Residue replacements in a minibinder against a PIN domain protein

The target is a PIN domain-containing protein from Cyanobacteriota.

Target sequence: MYVFDSCILVAALRSRRGASFLILSALRQRAITGCLSEALFLEYADVLKRDENLRQFWTSLEEVDVVLGVLADVLKPVPIYFQWRPQLSDPNDERVLECAINAQATAIVTFNERDFLPSTSQFGIAVIQPGVLVRALNLKERLSE

Starting minibinder: MAEYFYRLLSSLRILFRKVGKKLWDFLDNRDSLDDEDKEEYKKGLKEYRKDMAKIEKKYKKDLKEEEREYRRRRRRRRRRR

In silico complex, binder last:
Amino acid sequence: MYVFDSCILVAALRSRRGASFLILSALRQRAITGCLSEALFLEYADVLKRDENLRQFWTSLEEVDVVLGVLADVLKPVPIYFQWRPQLSDPNDERVLECAINAQATAIVTFNERDFLPSTSQFGIAVIQPGVLVRALNLKERLSE
Amino acid sequence: MAEYFYRLLSSLRILFRKVGKKLWDFLDNRDSLDDEDKEEYKKGLKEYRKDMAKIEKKYKKDLKEEEREYRRRRRRRRRRR
Repeated sequence: MYVFDSCILVAALRSRRGASFLILSALRQRAITGCLSEALFLEYADVLKRDENLRQFWTSLEEVDVVLGVLADVLKPVPIYFQWRPQLSDPNDERVLECAINAQATAIVTFNERDFLPSTSQFGIAVIQPGVLVRALNLKERLSE
Repeated sequence: MAEYFYRLLSSLRILFRKVGKKLWDFLDNRDSLDDEDKEEYKKGLKEYRKDMAKIEKKYKKDLKEEEREYRRRRRRRRRRR
């Protein structure tokens, strides 16, 4: 079970080439399991609709609604039972961490590992980059079958 | 609060599985679409967005109603003290 920082989704919509888009494909094919919370889903919707991001996307604003449908279809909702005092300086990162703890996630997938350490080590949750996930699970080979 | 989010997700999943999967296939294969496929895609996307907006509007209404109920309950507890 994995939780994805919003930067992963931004990267997937900036390029159909690379680890982030491959991860989205892996989610759609059920090769990996991901999760979300209410706060995290709303953050995804907000971030993916920002003008600075849309200018770099291969999708239009209208097409982002289809992407949000993909995320709603493939990501498992996680209830938030445990809330702590903020552990991280960025509220967006706190939403990712909160989701991961409540889901008992294997890892948070992000480009910004330092933003989550050392708090994630206390909870037994790894923080990895998307390329690490792709290689560790051999996703390129698995998805070509 | 979680109840309304699950309703949002359920509605989005139903919409996506009914219409959105095909739209994603068009989007993913956009470079190979002929003119007929492009027109079908445009019509489908417009309809998808209308239904998406209805679902989002319903969710926002439910949250506002829940917030009003919460405030009413807090005021009642204060008066009883």

All structures and outcomes here are computed predictions, and none has been tested by experiment.

Does L27N impair binding of the starting design, our first baseline? Yes, predicted binding is severely impaired. In the binder's first helix, L27 rests against the target's W58, T59 and E63, whereas with asparagine the binder cannot be placed reliably. A polar amide probably suits this patch poorly, and leucine stays.

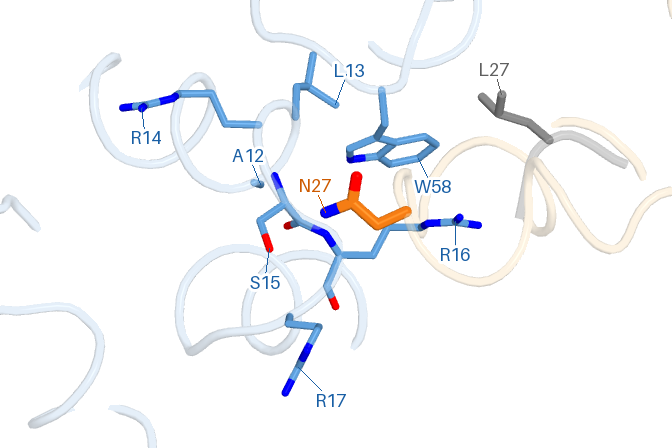
L27N is overlaid on the baseline pose near target R16 and W58, with the old side chain gray, the new one orange and target residues blue. The close-ups each come from a single predicted structure, whose polar contacts are dashed; the text goes by what most predictions agree on, which may be fewer bonds.

Would you expect R13K to help the binder engage the target? No, predicted engagement is about the same. Arginine, in the first helix, hydrogen bonds to the backbone of target A72 and L75 and touches A72 and D73. The shorter lysine keeps only the D73 contact, suggesting that those bonds are dispensable. With no gain, the baseline stands.

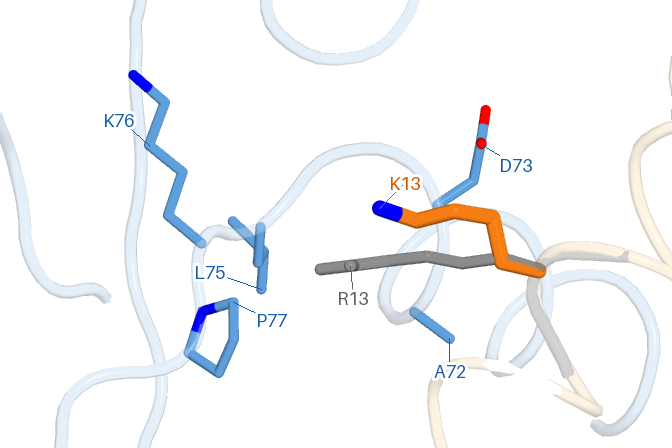
R13K is shown beside target A72, D73 and L75.

Does the K21R design hold onto the target as well as before? Yes, about as well in the model. Lysine in the first helix only grazes target D73. Arginine forms a salt bridge with it but also approaches the target's positive R30, and binder R49 loses its bridge to target D65. These effects may offset one another, and lysine stays.

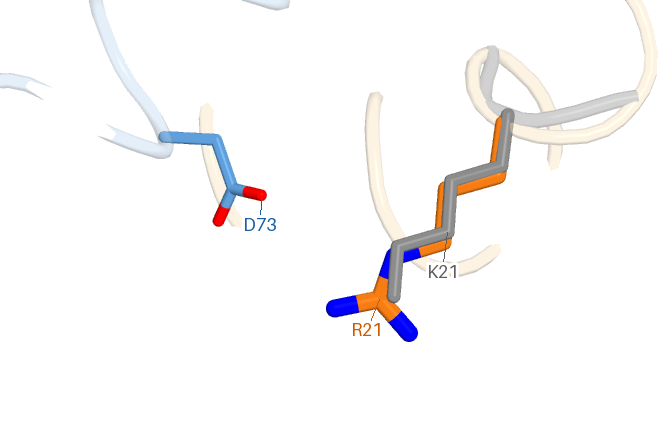
K21R is shown beside target D73.

How would you characterise the impact of R49Q on the bound state? Its predicted stability is essentially unaltered. R49, in the binder's second helix, forms salt bridges with target E62 and D65, while neutral glutamine simply touches E62. The bridges seem to add little, perhaps because water competes for these charges. The baseline is unchanged.

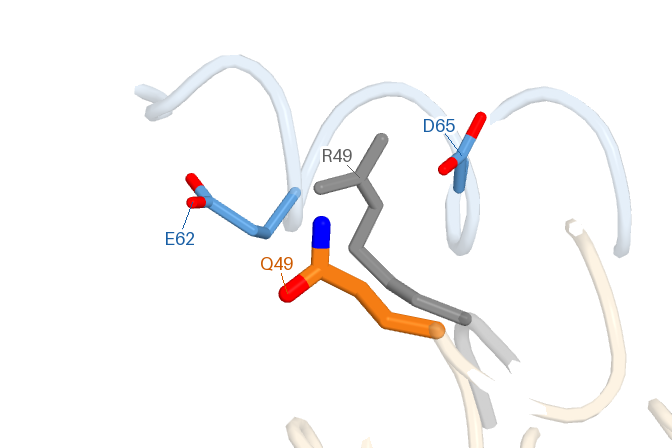
R49Q is shown with target E62 and D65.

Is the Y48V design expected to keep, gain or lose binding? It is expected to lose a great deal. Tyrosine reaches from the second helix across target D65 and V66 and hydrogen bonds to the D65 backbone. Valine only touches D65. Its short reach and weaker preference for helices could both contribute, so we keep tyrosine.

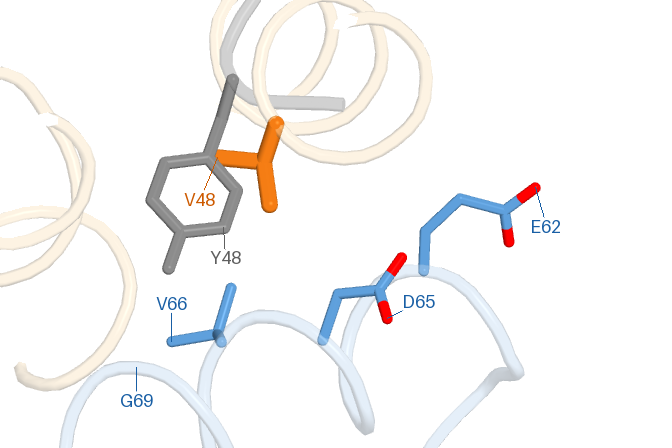
Y48V is shown with target E62, D65, V66 and G69.

True or false: would L27V cost the binder some binding? False; predicted binding is retained. Valine still meets target W58 and E63, though it no longer reaches T59. Set beside the similarly sized asparagine, this suggests that being nonpolar matters more here than matching leucine's shape. The starting design remains the baseline.

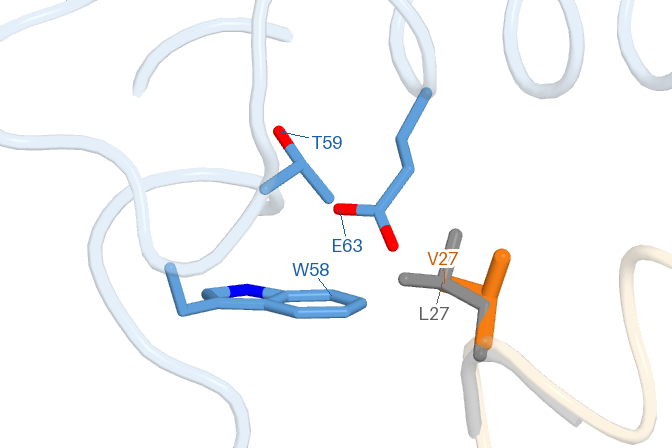
L27V is shown with target W58, T59 and E63.

Does F16L impair binding? Yes, the predicted loss is large, and phenylalanine stays. From the first helix, both side chains touch target G69, V70 and D73, so their partners alone do not explain the result. The broad, flat ring may cover the surface over glycine more fully. Nearby, binder R13 also loses its bond to target L75, and binder R17 no longer lies against D73.

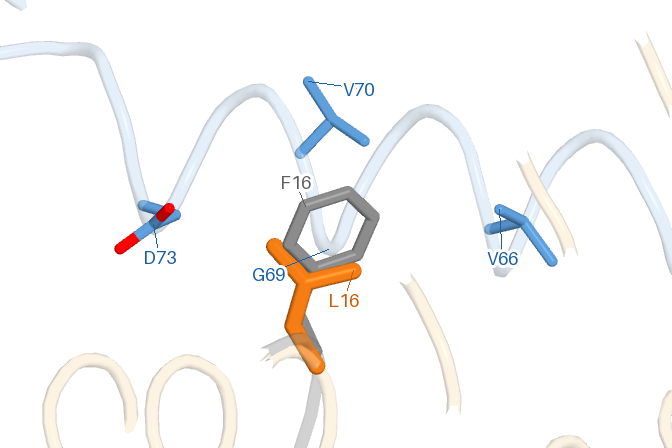
F16L is shown with target G69, V70 and D73.

Would you expect Y41E to help engagement? No, it is predicted to hinder it badly. Tyrosine in the second helix leans on target E63 and hydrogen bonds to it, while glutamate finds no lasting partner. The binder's R30 also loses its links to target W58 and E63. Replacing a hydrogen bond donor with a negative charge near an acidic residue is the likely problem, and the baseline stands.

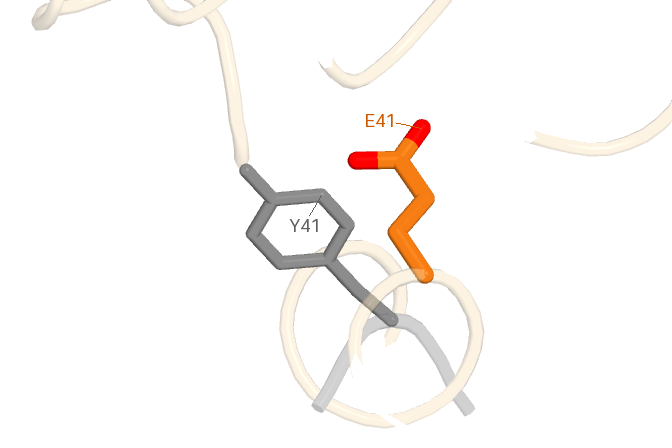
Y41E is shown with the earlier binder overlaid on the new pose and no target residue near enough to draw.

Does the L27D design hold on as well as before? No, its predicted hold is far weaker. Leucine's fit against target W58, T59 and E63 gives way to a complex with no dependable arrangement. Burying a charge near E63 should be costly, but neutral asparagine also fared badly, so loss of nonpolar character is the simpler shared explanation. We keep leucine.

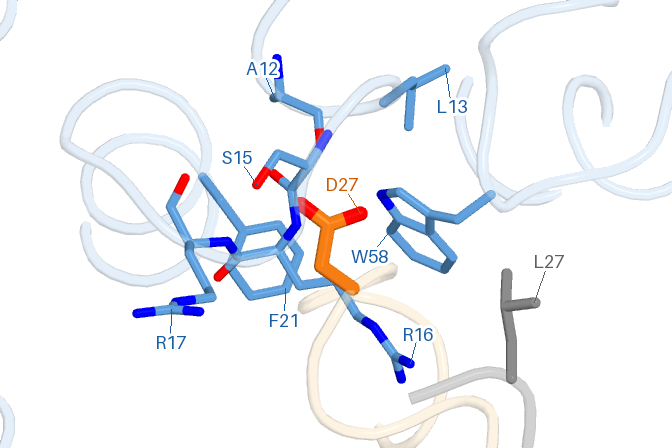
L27D is overlaid on the baseline pose near target R16, F21 and W58.

What does L27M do to the bound state? It is predicted to stabilise it, and this design becomes the baseline. Methionine keeps target W58 and E63 and exchanges T59 for V66, so its flexible, nonpolar chain may fit the patch better. Elsewhere, binder M1 settles against target P77 and P79, while the binder's D25 and R30 lose polar links to target R28 and W58, respectively.

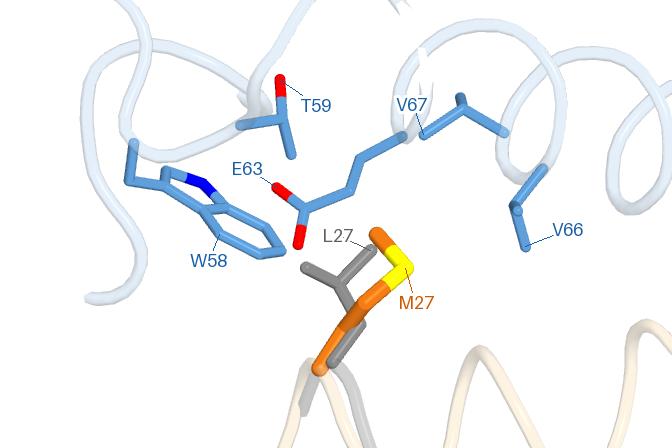
L27M is shown with target W58, T59, E63 and V66.

Should we expect Y59K, added to this baseline, to keep, gain or lose binding? The prediction is a heavy loss. Tyrosine in the second helix hydrogen bonds to target E38 and touches L42. Lysine keeps only L42, and the binder shifts, losing the contacts between its M1 and the target prolines. A flexible positive chain apparently cannot replace a hydroxyl held on a rigid ring, so tyrosine stays.

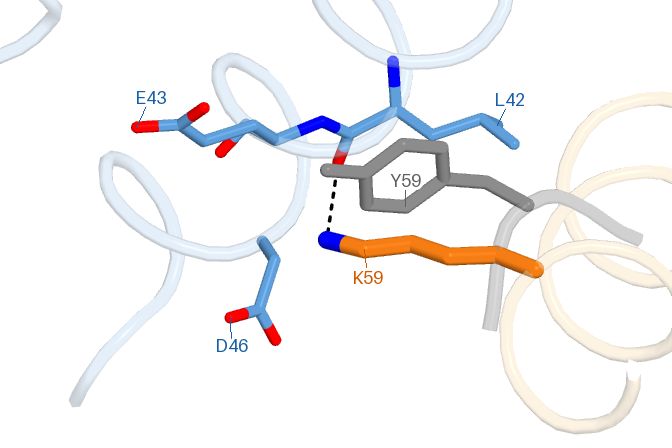
Y59K is shown near target L42, E43 and D46, with the earlier binder overlaid on the new pose.

Is it true that Y41H would cost some binding? No, modelled binding is about the same. Histidine lacks tyrosine's close packing against target E63 but preserves the hydrogen bond. Together with the glutamate result, this suggests that the position needs a donor for E63. The replacement is not carried forward.

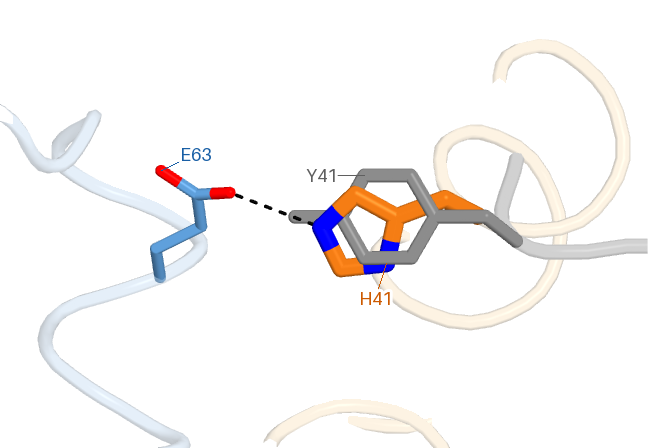
Y41H is shown beside target E63.

Does D28L impair binding? No, it improves predicted binding and joins L27M in the baseline. At the end of the first helix, aspartate makes a salt bridge and a backbone hydrogen bond with target R16. Leucine gives up the bridge, keeps the backbone bond and lies against target F21, which binder W24 now leaves. Covering that ring with leucine may be worth more than the charge pair. Binder R30 also regains its bond to the target's W58 backbone.

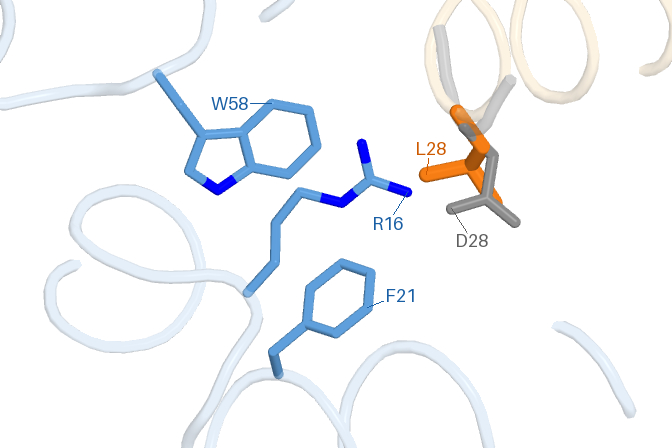
D28L is shown with target R16, F21 and W58.

Would you expect R13K to help on this new baseline? No, predicted engagement again seems unaffected. Lysine touches both target A72 and D73 this time, but still lacks arginine's bonds to the A72 and L75 backbone. The repeat strengthens the inference that those bonds are optional. Arginine stays.

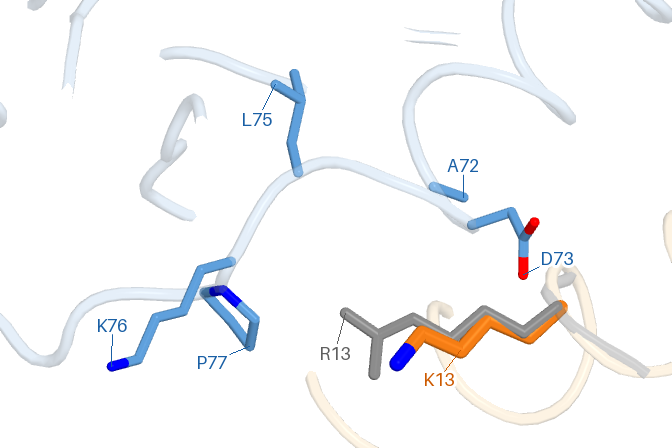
R13K is shown with target A72, D73, L75 and P77.

Does the L63K design hold on as well as the baseline? No, it is modelled to hold far less well. Leucine, in the second helix, has no steady partner on the target. Lysine forms salt bridges with target E43 and D46, close to the positive R50, but the binder shifts and its L12, R13 and F16 lose target F41, A72 and R28, respectively. The new bridges may come at the expense of a better overall fit, and we keep leucine.

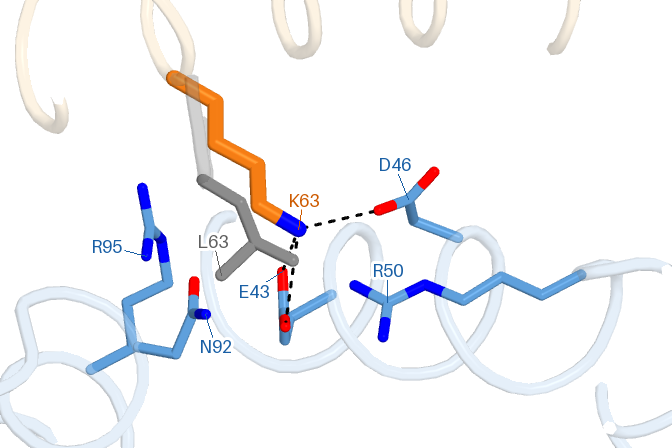
L63K is shown near target E43, D46 and R50, with the earlier binder overlaid on the new pose.

How would you describe the effect of L9M on the bound state? Its computed stability hardly changes. In the first helix, methionine keeps leucine's contact with target A72 and trades P77 for F41, while binder F5 picks up P77. The nonpolar contacts seem to be redistributed without net benefit, so the baseline stands.

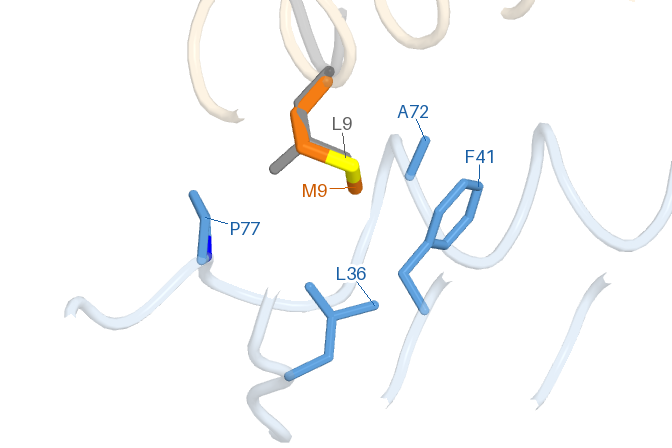
L9M is shown with target L36, F41, A72 and P77.

Will the L8F design keep, gain or lose binding? It is predicted to keep it. Leucine in the first helix only brushes target F41, whereas phenylalanine sits against it. The added contact brings no clear advantage, perhaps because it lies at the edge of the interface, and leucine stays.

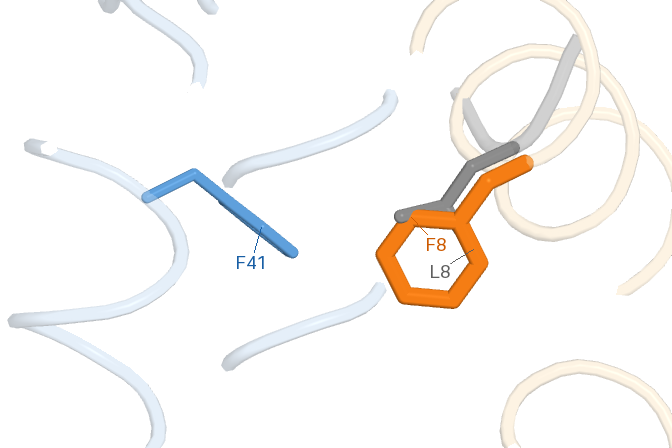
L8F is shown beside target F41.

True or false: would L23V cost some binding? False; predicted binding is retained. Both leucine and valine reach target V66 from the first helix, so a smaller nonpolar side chain appears sufficient. The baseline is unchanged.

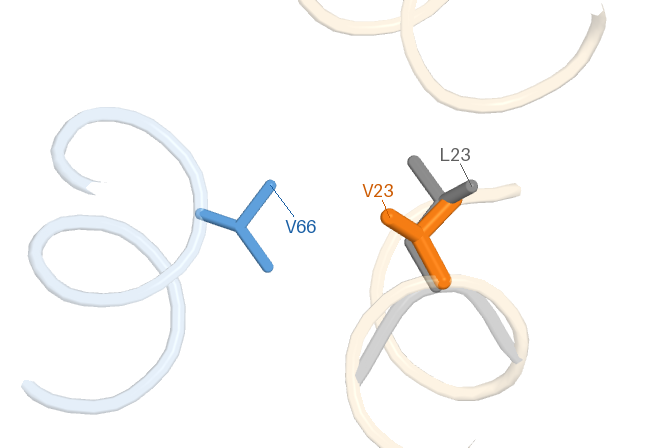
L23V is shown beside target V66.

The best design overall carries L27M and D28L, and is predicted to bind better than the start, with a confidently modelled interface.

Final sequence: MAEYFYRLLSSLRILFRKVGKKLWDFMLNRDSLDDEDKEEYKKGLKEYRKDMAKIEKKYKKDLKEEEREYRRRRRRRRRRR

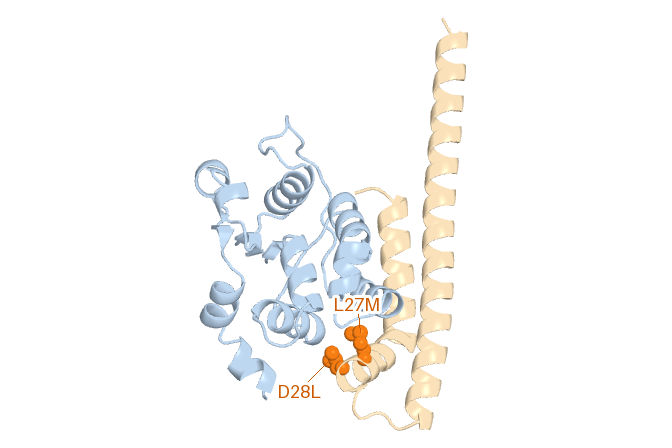
The final complex is shown with the target pale blue, the binder pale orange and the L27M and D28L side chains as orange spheres.

What, then, does this target want from a binder? The predictions favor a nonpolar face on the first helix, with phenylalanine at 16 over target G69 and V70, a nonpolar residue at 27 beside target W58 (methionine did best), and leucine at 28 against target F21. Binder F5, L12 and W24 also line this face, though they were never varied. On the second helix, they favor tyrosine at 48 across target D65 and V66, tyrosine at 59 for target E38, and a donor such as tyrosine or histidine at 41 for target E63.

Binder positions 8, 9, 13, 21, 23 and 49 tolerate the replacements tried. The predictions argue against asparagine or aspartate at 27, a negative charge at 41, smaller aliphatic residues at 16 or 48, and lysine at 59 or 63. On the whole, they favor well-fitted nonpolar and aromatic side chains over additional salt bridges.